# Editing a nanobody against ribosomal protein L7Ae/L30e/S12e/Gadd45 domain-containing protein

Target sequence: MSELDSEAASALASLVGIGCQSGDTVMGLSAVRRARELAFVFADAELAQGTLGELSRLRGSGTRVYRVTPLRLLTAAAGREDVLVVGIKPGSLADGIAKKM

Starting nanobody, numbered sequentially along the chain: QVQLVESGGRLVQTGGSLRLSCAASGDTFSIINVGWFRQAPGKEREFVAAILLSEDSTYYADSVAGRFTISRDNAKNTVALQMNSLKPEDTAIYYCAASTSGAAVGLYTYWGQGTQVTVSS

Structure prediction before any mutation:
Amino acid sequence: MSELDSEAASALASLVGIGCQSGDTVMGLSAVRRARELAFVFADAELAQGTLGELSRLRGSGTRVYRVTPLRLLTAAAGREDVLVVGIKPGSLADGIAKKM
Amino acid sequence: QVQLVESGGRLVQTGGSLRLSCAASGDTFSIINVGWFRQAPGKEREFVAAILLSEDSTYYADSVAGRFTISRDNAKNTVALQMNSLKPEDTAIYYCAASTSGAAVGLYTYWGQGTQVTVSS
């Protein structure tokens, strides 16, 4: 599983926040598990290893999965410092995120 | 503190075009992101488009992609929404909103009063 460093995470926070307003960012493990298709998943490093493994398997479906320490670097924009996983749906927002990576 | 004023909303026919403007005043140097939102009667406010001013990067809701274009004027205190191929379902009050430095870009703190767009069949 790839690691997203803190500078890279901070650079993406604005796009994650826009996604919350557009409906393209899904918040929380349950929401990520229910999502039909995701371009990205960002997971906090404090998640249990079994959960990180589950999320890492999403790469088989084309999802890009990253570990972030701490995830709030991405989620503070949305006021969701309480979540440990976020997902990004495919579309122009995900394309913008990919360009910054 | 930032103040935002939308203009340009009016009645147009299906298939027509309309250009909305968002004029910003006050502490405009702090603005980093401008978004357009809309609210139809009985519906929740929904995202339409956003522009990140540092790089002029633009993002669109799927329902408007390819029809609407967000841009900024060279005066930098004005952001426009060009709306083409309008449909009755685009009928709504359109709001511009701004986020500022020191707040997260996706957290829109300042909102305009709105401008009505009505698309008739």

All structures and binding outcomes described here were computed rather than measured.

## Round 1: V105P

Binder V105, in CDR3, rested against target S14. Consider its replacement with proline, which improved predicted binding and became the reference. P105 kept the same contact, so the benefit may have come from a stiffer loop, since the proline ring restricts backbone rotation.

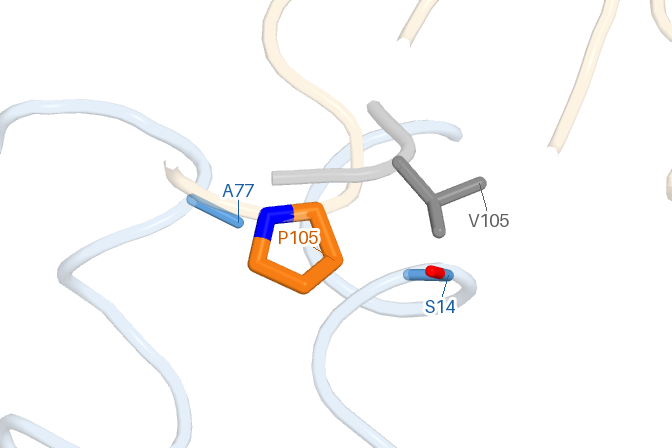
V105P, with the old side chain in gray, the new one in orange, and target S14 and A77 in blue. Here and below, any dashes link polar atoms that lie close in one sampled model; some don't hold up in repeat predictions, and the text doesn't count them.

## Round 2: I32V, N33Y and L52Q

In the binder's CDR1, I32 grazed target S14 and N33 had no consistent partner, while L52 in CDR2 brushed target S14 and L15. Summary for these edits: a large predicted setback, so the reference stood. The variant could not be placed reliably on the target. A bulkier residue at 33 or a more polar one at 52 may have interfered, but no edit was isolated.

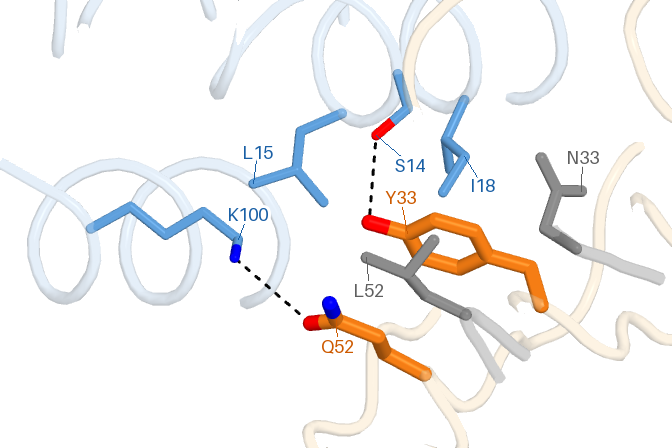
N33Y and L52Q, with target S14, L15, I18 and K100.

## Round 3: L52P, Y59V and A104L

Binder L52 lightly touched target S14 and L15, and Y59, also in CDR2, lay across target L15, I18, S92 and L93. A104 in CDR3 met target A77. This variant, modelled against the target, showed a large loss in affinity and was dropped. No dependable binding arrangement emerged. Proline may have distorted CDR2, although the other edits could also have contributed.

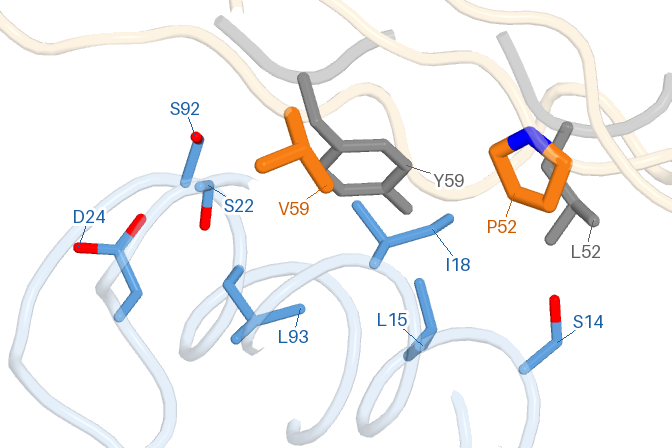
Y59V and L52P, with target residues including S14, L15, I18 and L93.

## Round 4: A50D, P105L and Y108V

Binder A50 in CDR2 sat against target I18, while P105 and Y108 in CDR3 met target S14 and Q21, respectively. Consider these edits together, which greatly worsened predicted binding and were discarded. The binder's position became uncertain. Burying aspartate beside hydrophobic I18 would probably be costly, but the variant also lost its proline and an aromatic ring.

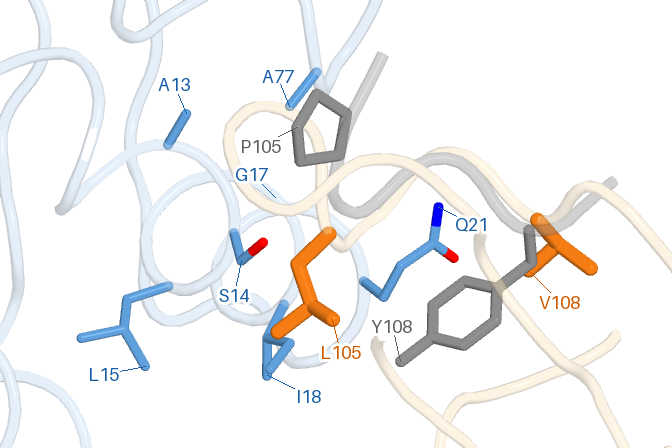
P105L and Y108V, laid onto the earlier design's pose, with target residues including S14, Q21 and A77.

## Round 5: Y59L

Binder Y59 covered target L15, I18, S92 and L93. Summary for leucine in its place: a large predicted setback, leaving the reference unchanged. The complex could not be modelled with confidence, so no new contacts explained the loss. Hydrophobic character alone was apparently insufficient, even on this largely nonpolar patch.

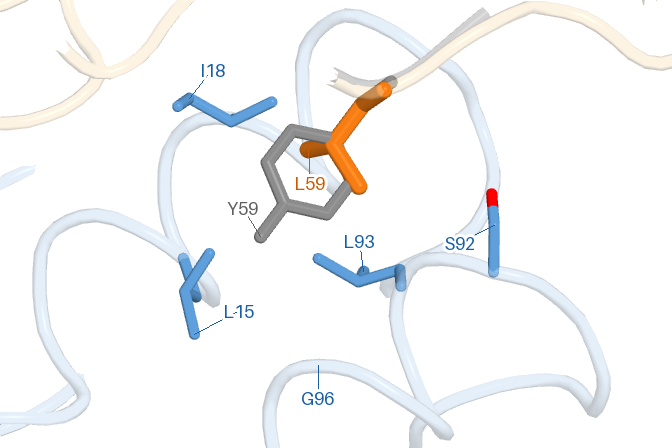
Y59L, with target L15, I18, S92, L93 and G96.

## Round 6: E55D

Binder E55 in CDR2 formed a salt bridge with K100 on a target helix. Variant E55D, assessed against the target, gave a predicted gain in affinity and became the reference. D55 retained the bridge. Aspartate is one methylene shorter than glutamate and may have held the charge in place with less flexibility to give up.

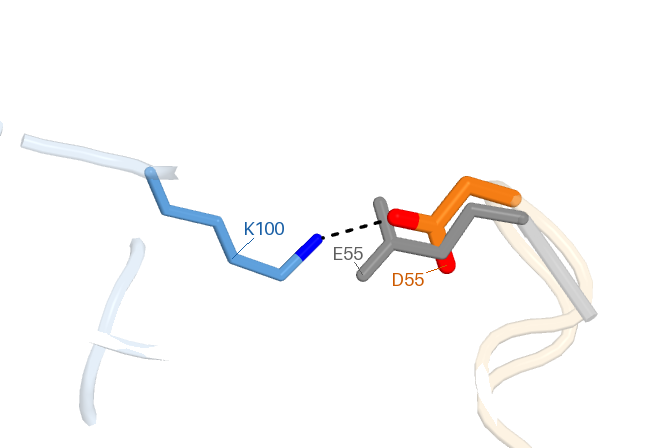
E55D, with target K100.

## Round 7: L107Q

Binder L107 in CDR3 made only glancing contact with target A77. Consider glutamine here, which sharply worsened predicted binding and was not kept. Q107 nevertheless settled against A77, binder A103 gained contact with target S14 and I18, and binder P105 reached target Q21. These additions did not explain the loss: more contact need not mean a better design.

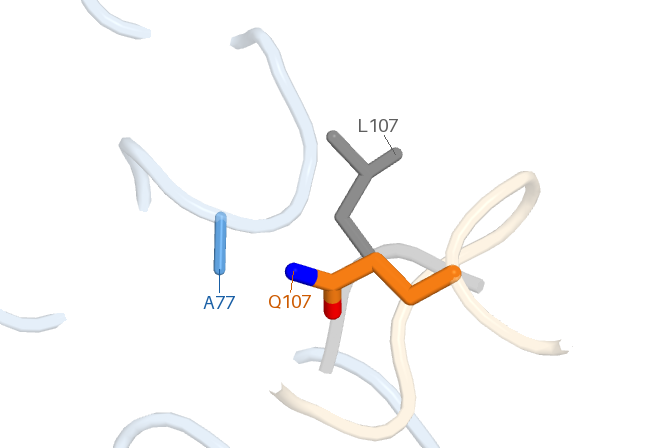
L107Q, with target A77.

## Round 8: I32N, G106L and L107I

These binder residues all touched the target lightly: I32 at S14, G106 in CDR3 at S14, G17 and A77, and L107 at A77. Summary for the combination: a predicted setback, and the reference stayed. N32 still grazed S14, L106 brushed only A77, and I107 pressed against target G17 and Q21. Losing glycine may have restricted the loop's shape, though its effect was not isolated.

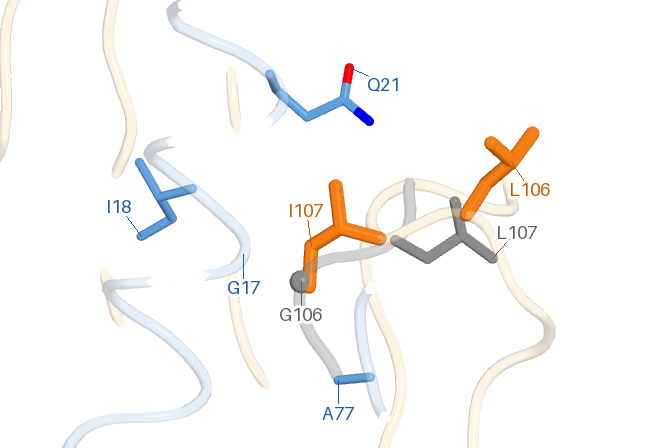
G106L and L107I, with the old binder laid onto the new pose, beside target G17, I18, Q21 and A77.

## Round 9: T58S, Y59V and S99D

Binder Y59 lay against target L15, I18 and L93, whereas T58 in CDR2 and S99 in CDR3 had no lasting target contact. This variant, modelled against the target, gained affinity, and all three edits entered the reference.

V59 kept I18 and L93, S58 grazed target S92, and D99 found no steady partner. Binder N33 now met I18, and the backbone of binder Y60 hydrogen-bonded to S92, although binder D62 came near the like charge of target D24. Compact, branched valine may have allowed a fit that leucine did not. However, Y59V had also appeared in the losing round 3 variant, so the credit belonged to the combination.

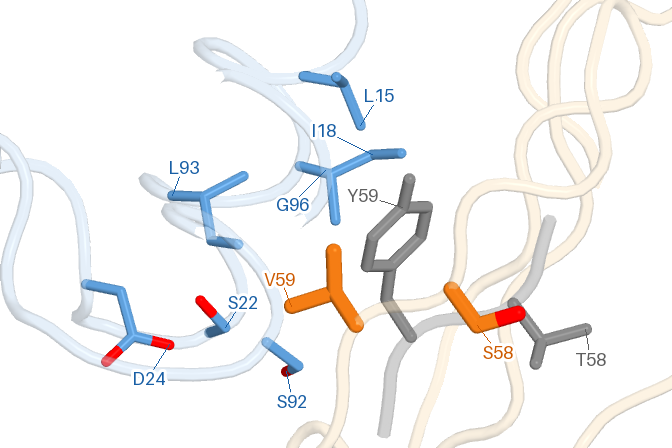
Y59V and T58S, with target residues including L15, I18, S92 and L93.

## Round 10: S57T, T100V and L107Q

Binder S57 in CDR2 skimmed target L15 and G96. In CDR3, T100 had no regular partner and L107 brushed target A77. Consider this set of edits, which improved predicted binding and was carried forward.

T57 rested on L15, perhaps helped by its added methyl group, while V100 and Q107 made no steady target contact. Binder P105 reached target G79, and the close approach of binder D62 to target D24 disappeared. L107Q alone had been harmful in round 7, so its cost was apparently either removed or outweighed in this setting.

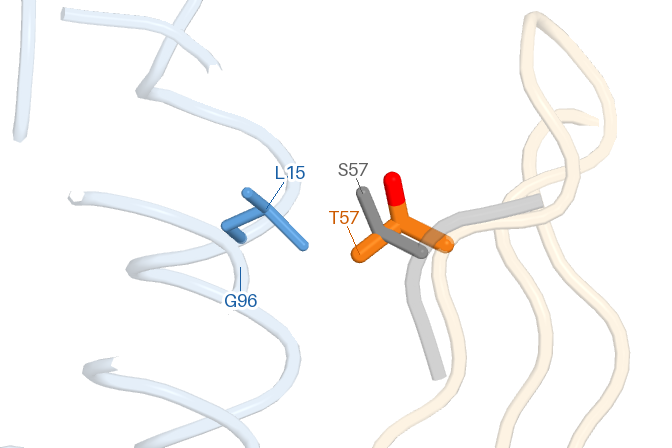
S57T, with target L15 and G96.

## Round 11: A50I, L52G and Y108K

Binder A50 contacted target I18, L52 now sat firmly on target S14 and L15, and Y108 met target Q21. The variant, evaluated against the target, suffered a large loss in predicted affinity and was set aside. It had no reliable placement. Crowding at 50, a cavity at 52 and loss of the ring at 108 were all plausible causes.

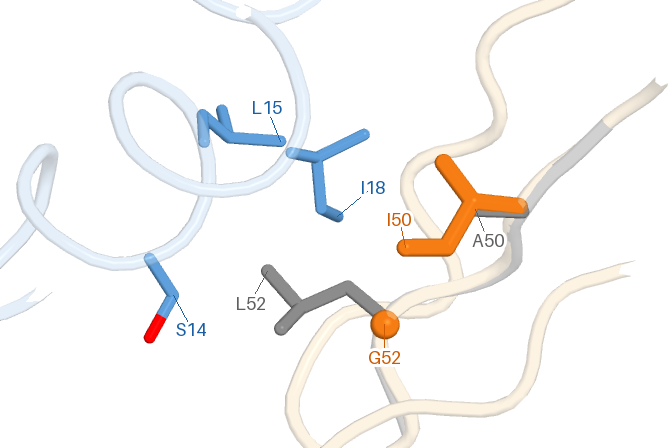
A50I and L52G, laid onto the earlier design's pose, with target S14, L15 and I18.

## Round 12: D55E

Binder D55 was paired with target K100, and this edit restored the starting glutamate. Summary for D55E: a large predicted setback, so aspartate stayed. E55 kept the salt bridge and also leaned against K100, but binder P105 lost target G79. Together with round 6, this suggested that side-chain length mattered even with the charge conserved.

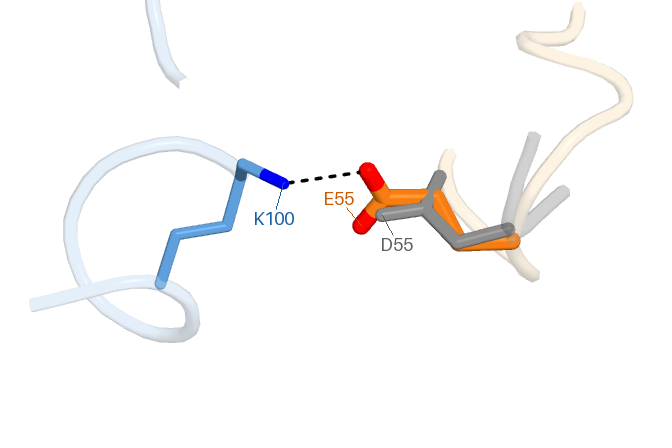
D55E, with target K100.

## Round 13: T57V

Binder T57 rested on target L15. Variant T57V, modelled against the target, showed essentially no change in affinity, and the reference kept threonine. V57 contacted both L15 and target G96. Because the two side chains are similar in shape, the result suggested that the hydroxyl group was dispensable.

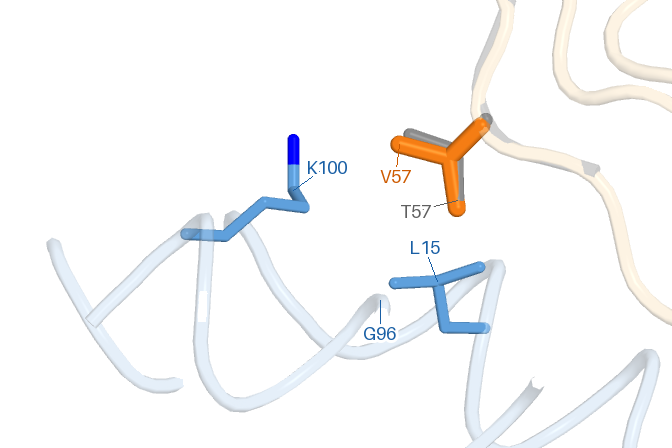
T57V, with target L15, G96 and K100.

## Round 14: I32Y, L52G and G106T

Binder I32 grazed target S14, and L52 covered target S14 and L15. The backbone of binder G106 hydrogen-bonded to target Q21 and to the backbone of target A77. Consider these three edits, which made predicted binding much worse and were rejected.

The binder shifted on the target. Y32 and T106 had no stable contacts, and G52 only brushed target I18. Binder framework residue F47 lost I18, and binder P105 lost target G79. The loss of leucine's packing and of the backbone bonds at 106 probably both contributed.

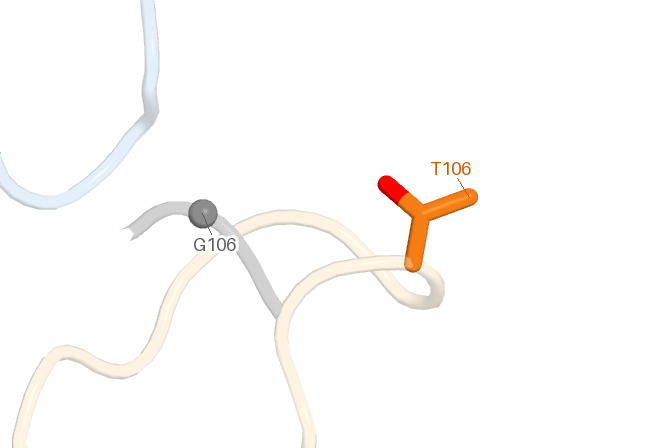
G106T, with the old binder laid onto the new pose and no target residue close enough to be drawn.

## Round 15: I32Y

Here binder I32, in marginal contact with target S14, was edited alone. Summary for I32Y: a predicted setback, and isoleucine remained. Y32 made no consistent target contact, perhaps because its ring fitted poorly there. The loss was milder than in round 14, implying that L52G, G106T or both had added to that decline.

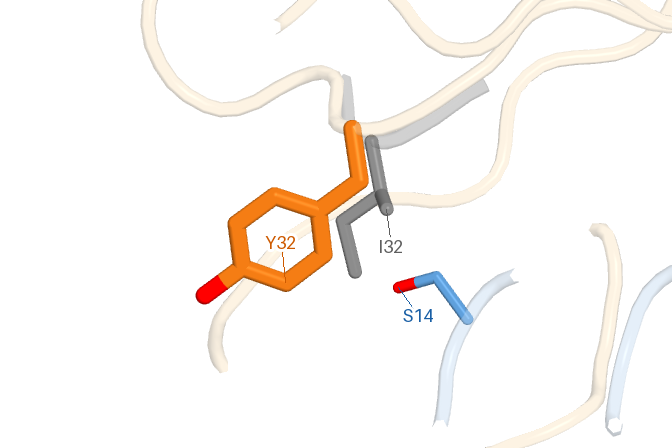
I32Y, with target S14.

## Round 16: Y108W

Binder Y108 lay against target Q21. Variant Y108W, assessed against the target, showed a large loss in computed affinity and was not adopted. W108 still met Q21, but binder P105 lost target G79, and binder G106 lost its backbone bond to target A77. The larger ring probably displaced the neighbouring stretch of CDR3.

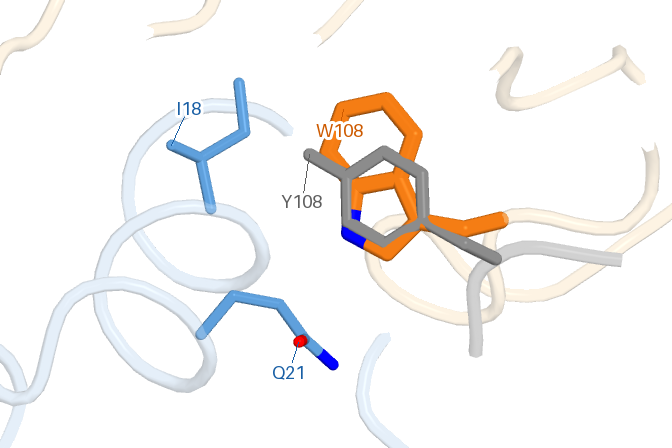
Y108W, with target I18 and Q21.

## The final design: E55D, S57T, T58S, Y59V, S99D, T100V, V105P and L107Q

The best design was the reference established in round 10. It was predicted to bind far better than the starting nanobody, and its interface was modelled with confidence.

Final sequence: QVQLVESGGRLVQTGGSLRLSCAASGDTFSIINVGWFRQAPGKEREFVAAILLSDDTSVYADSVAGRFTISRDNAKNTVALQMNSLKPEDTAIYYCAADVSGAAPGQYTYWGQGTQVTVSS

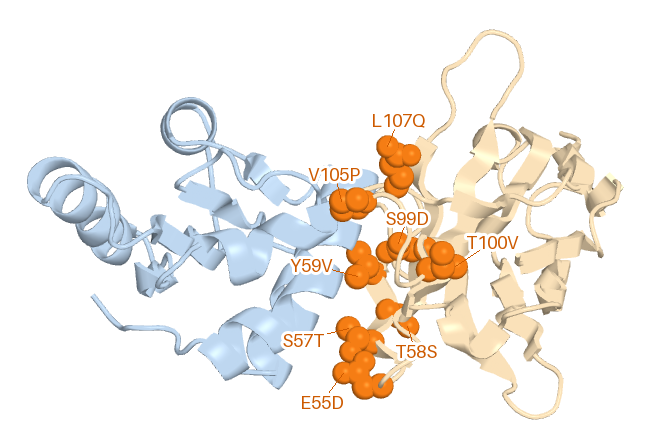
The whole final complex, with the target in pale blue, the binder in pale orange, and side chains that differ from the start as orange spheres.

## What the target wanted from a binder

The predictions favored close, mostly nonpolar coverage of the target's helices. Binder N33, F47, A50 and V59 surrounded target I18, with F47 also reaching target Q21 and S22, and V59 reaching target L93. Binder L52 covered target S14 and L15, and threonine or valine at binder position 57 served about equally against L15. At binder position 55, aspartate was preferred to glutamate for the salt bridge with target K100.

Backbone geometry also appeared important, with binder Y60 bonding through its main chain to target S92. In CDR3, the predictions favored proline at 105 against target A77 and G79, glycine at 106 with its bonds to target Q21 and A77, and tyrosine at 108 against Q21.

The predictions argued against tyrosine at binder position 32, leucine at 59 and tryptophan at 108. Replacing binder A50, L52 or G106 also looked risky, although that evidence came only from combined edits. V59 and Q107 were favored only alongside their companion edits and could not be assumed to help alone.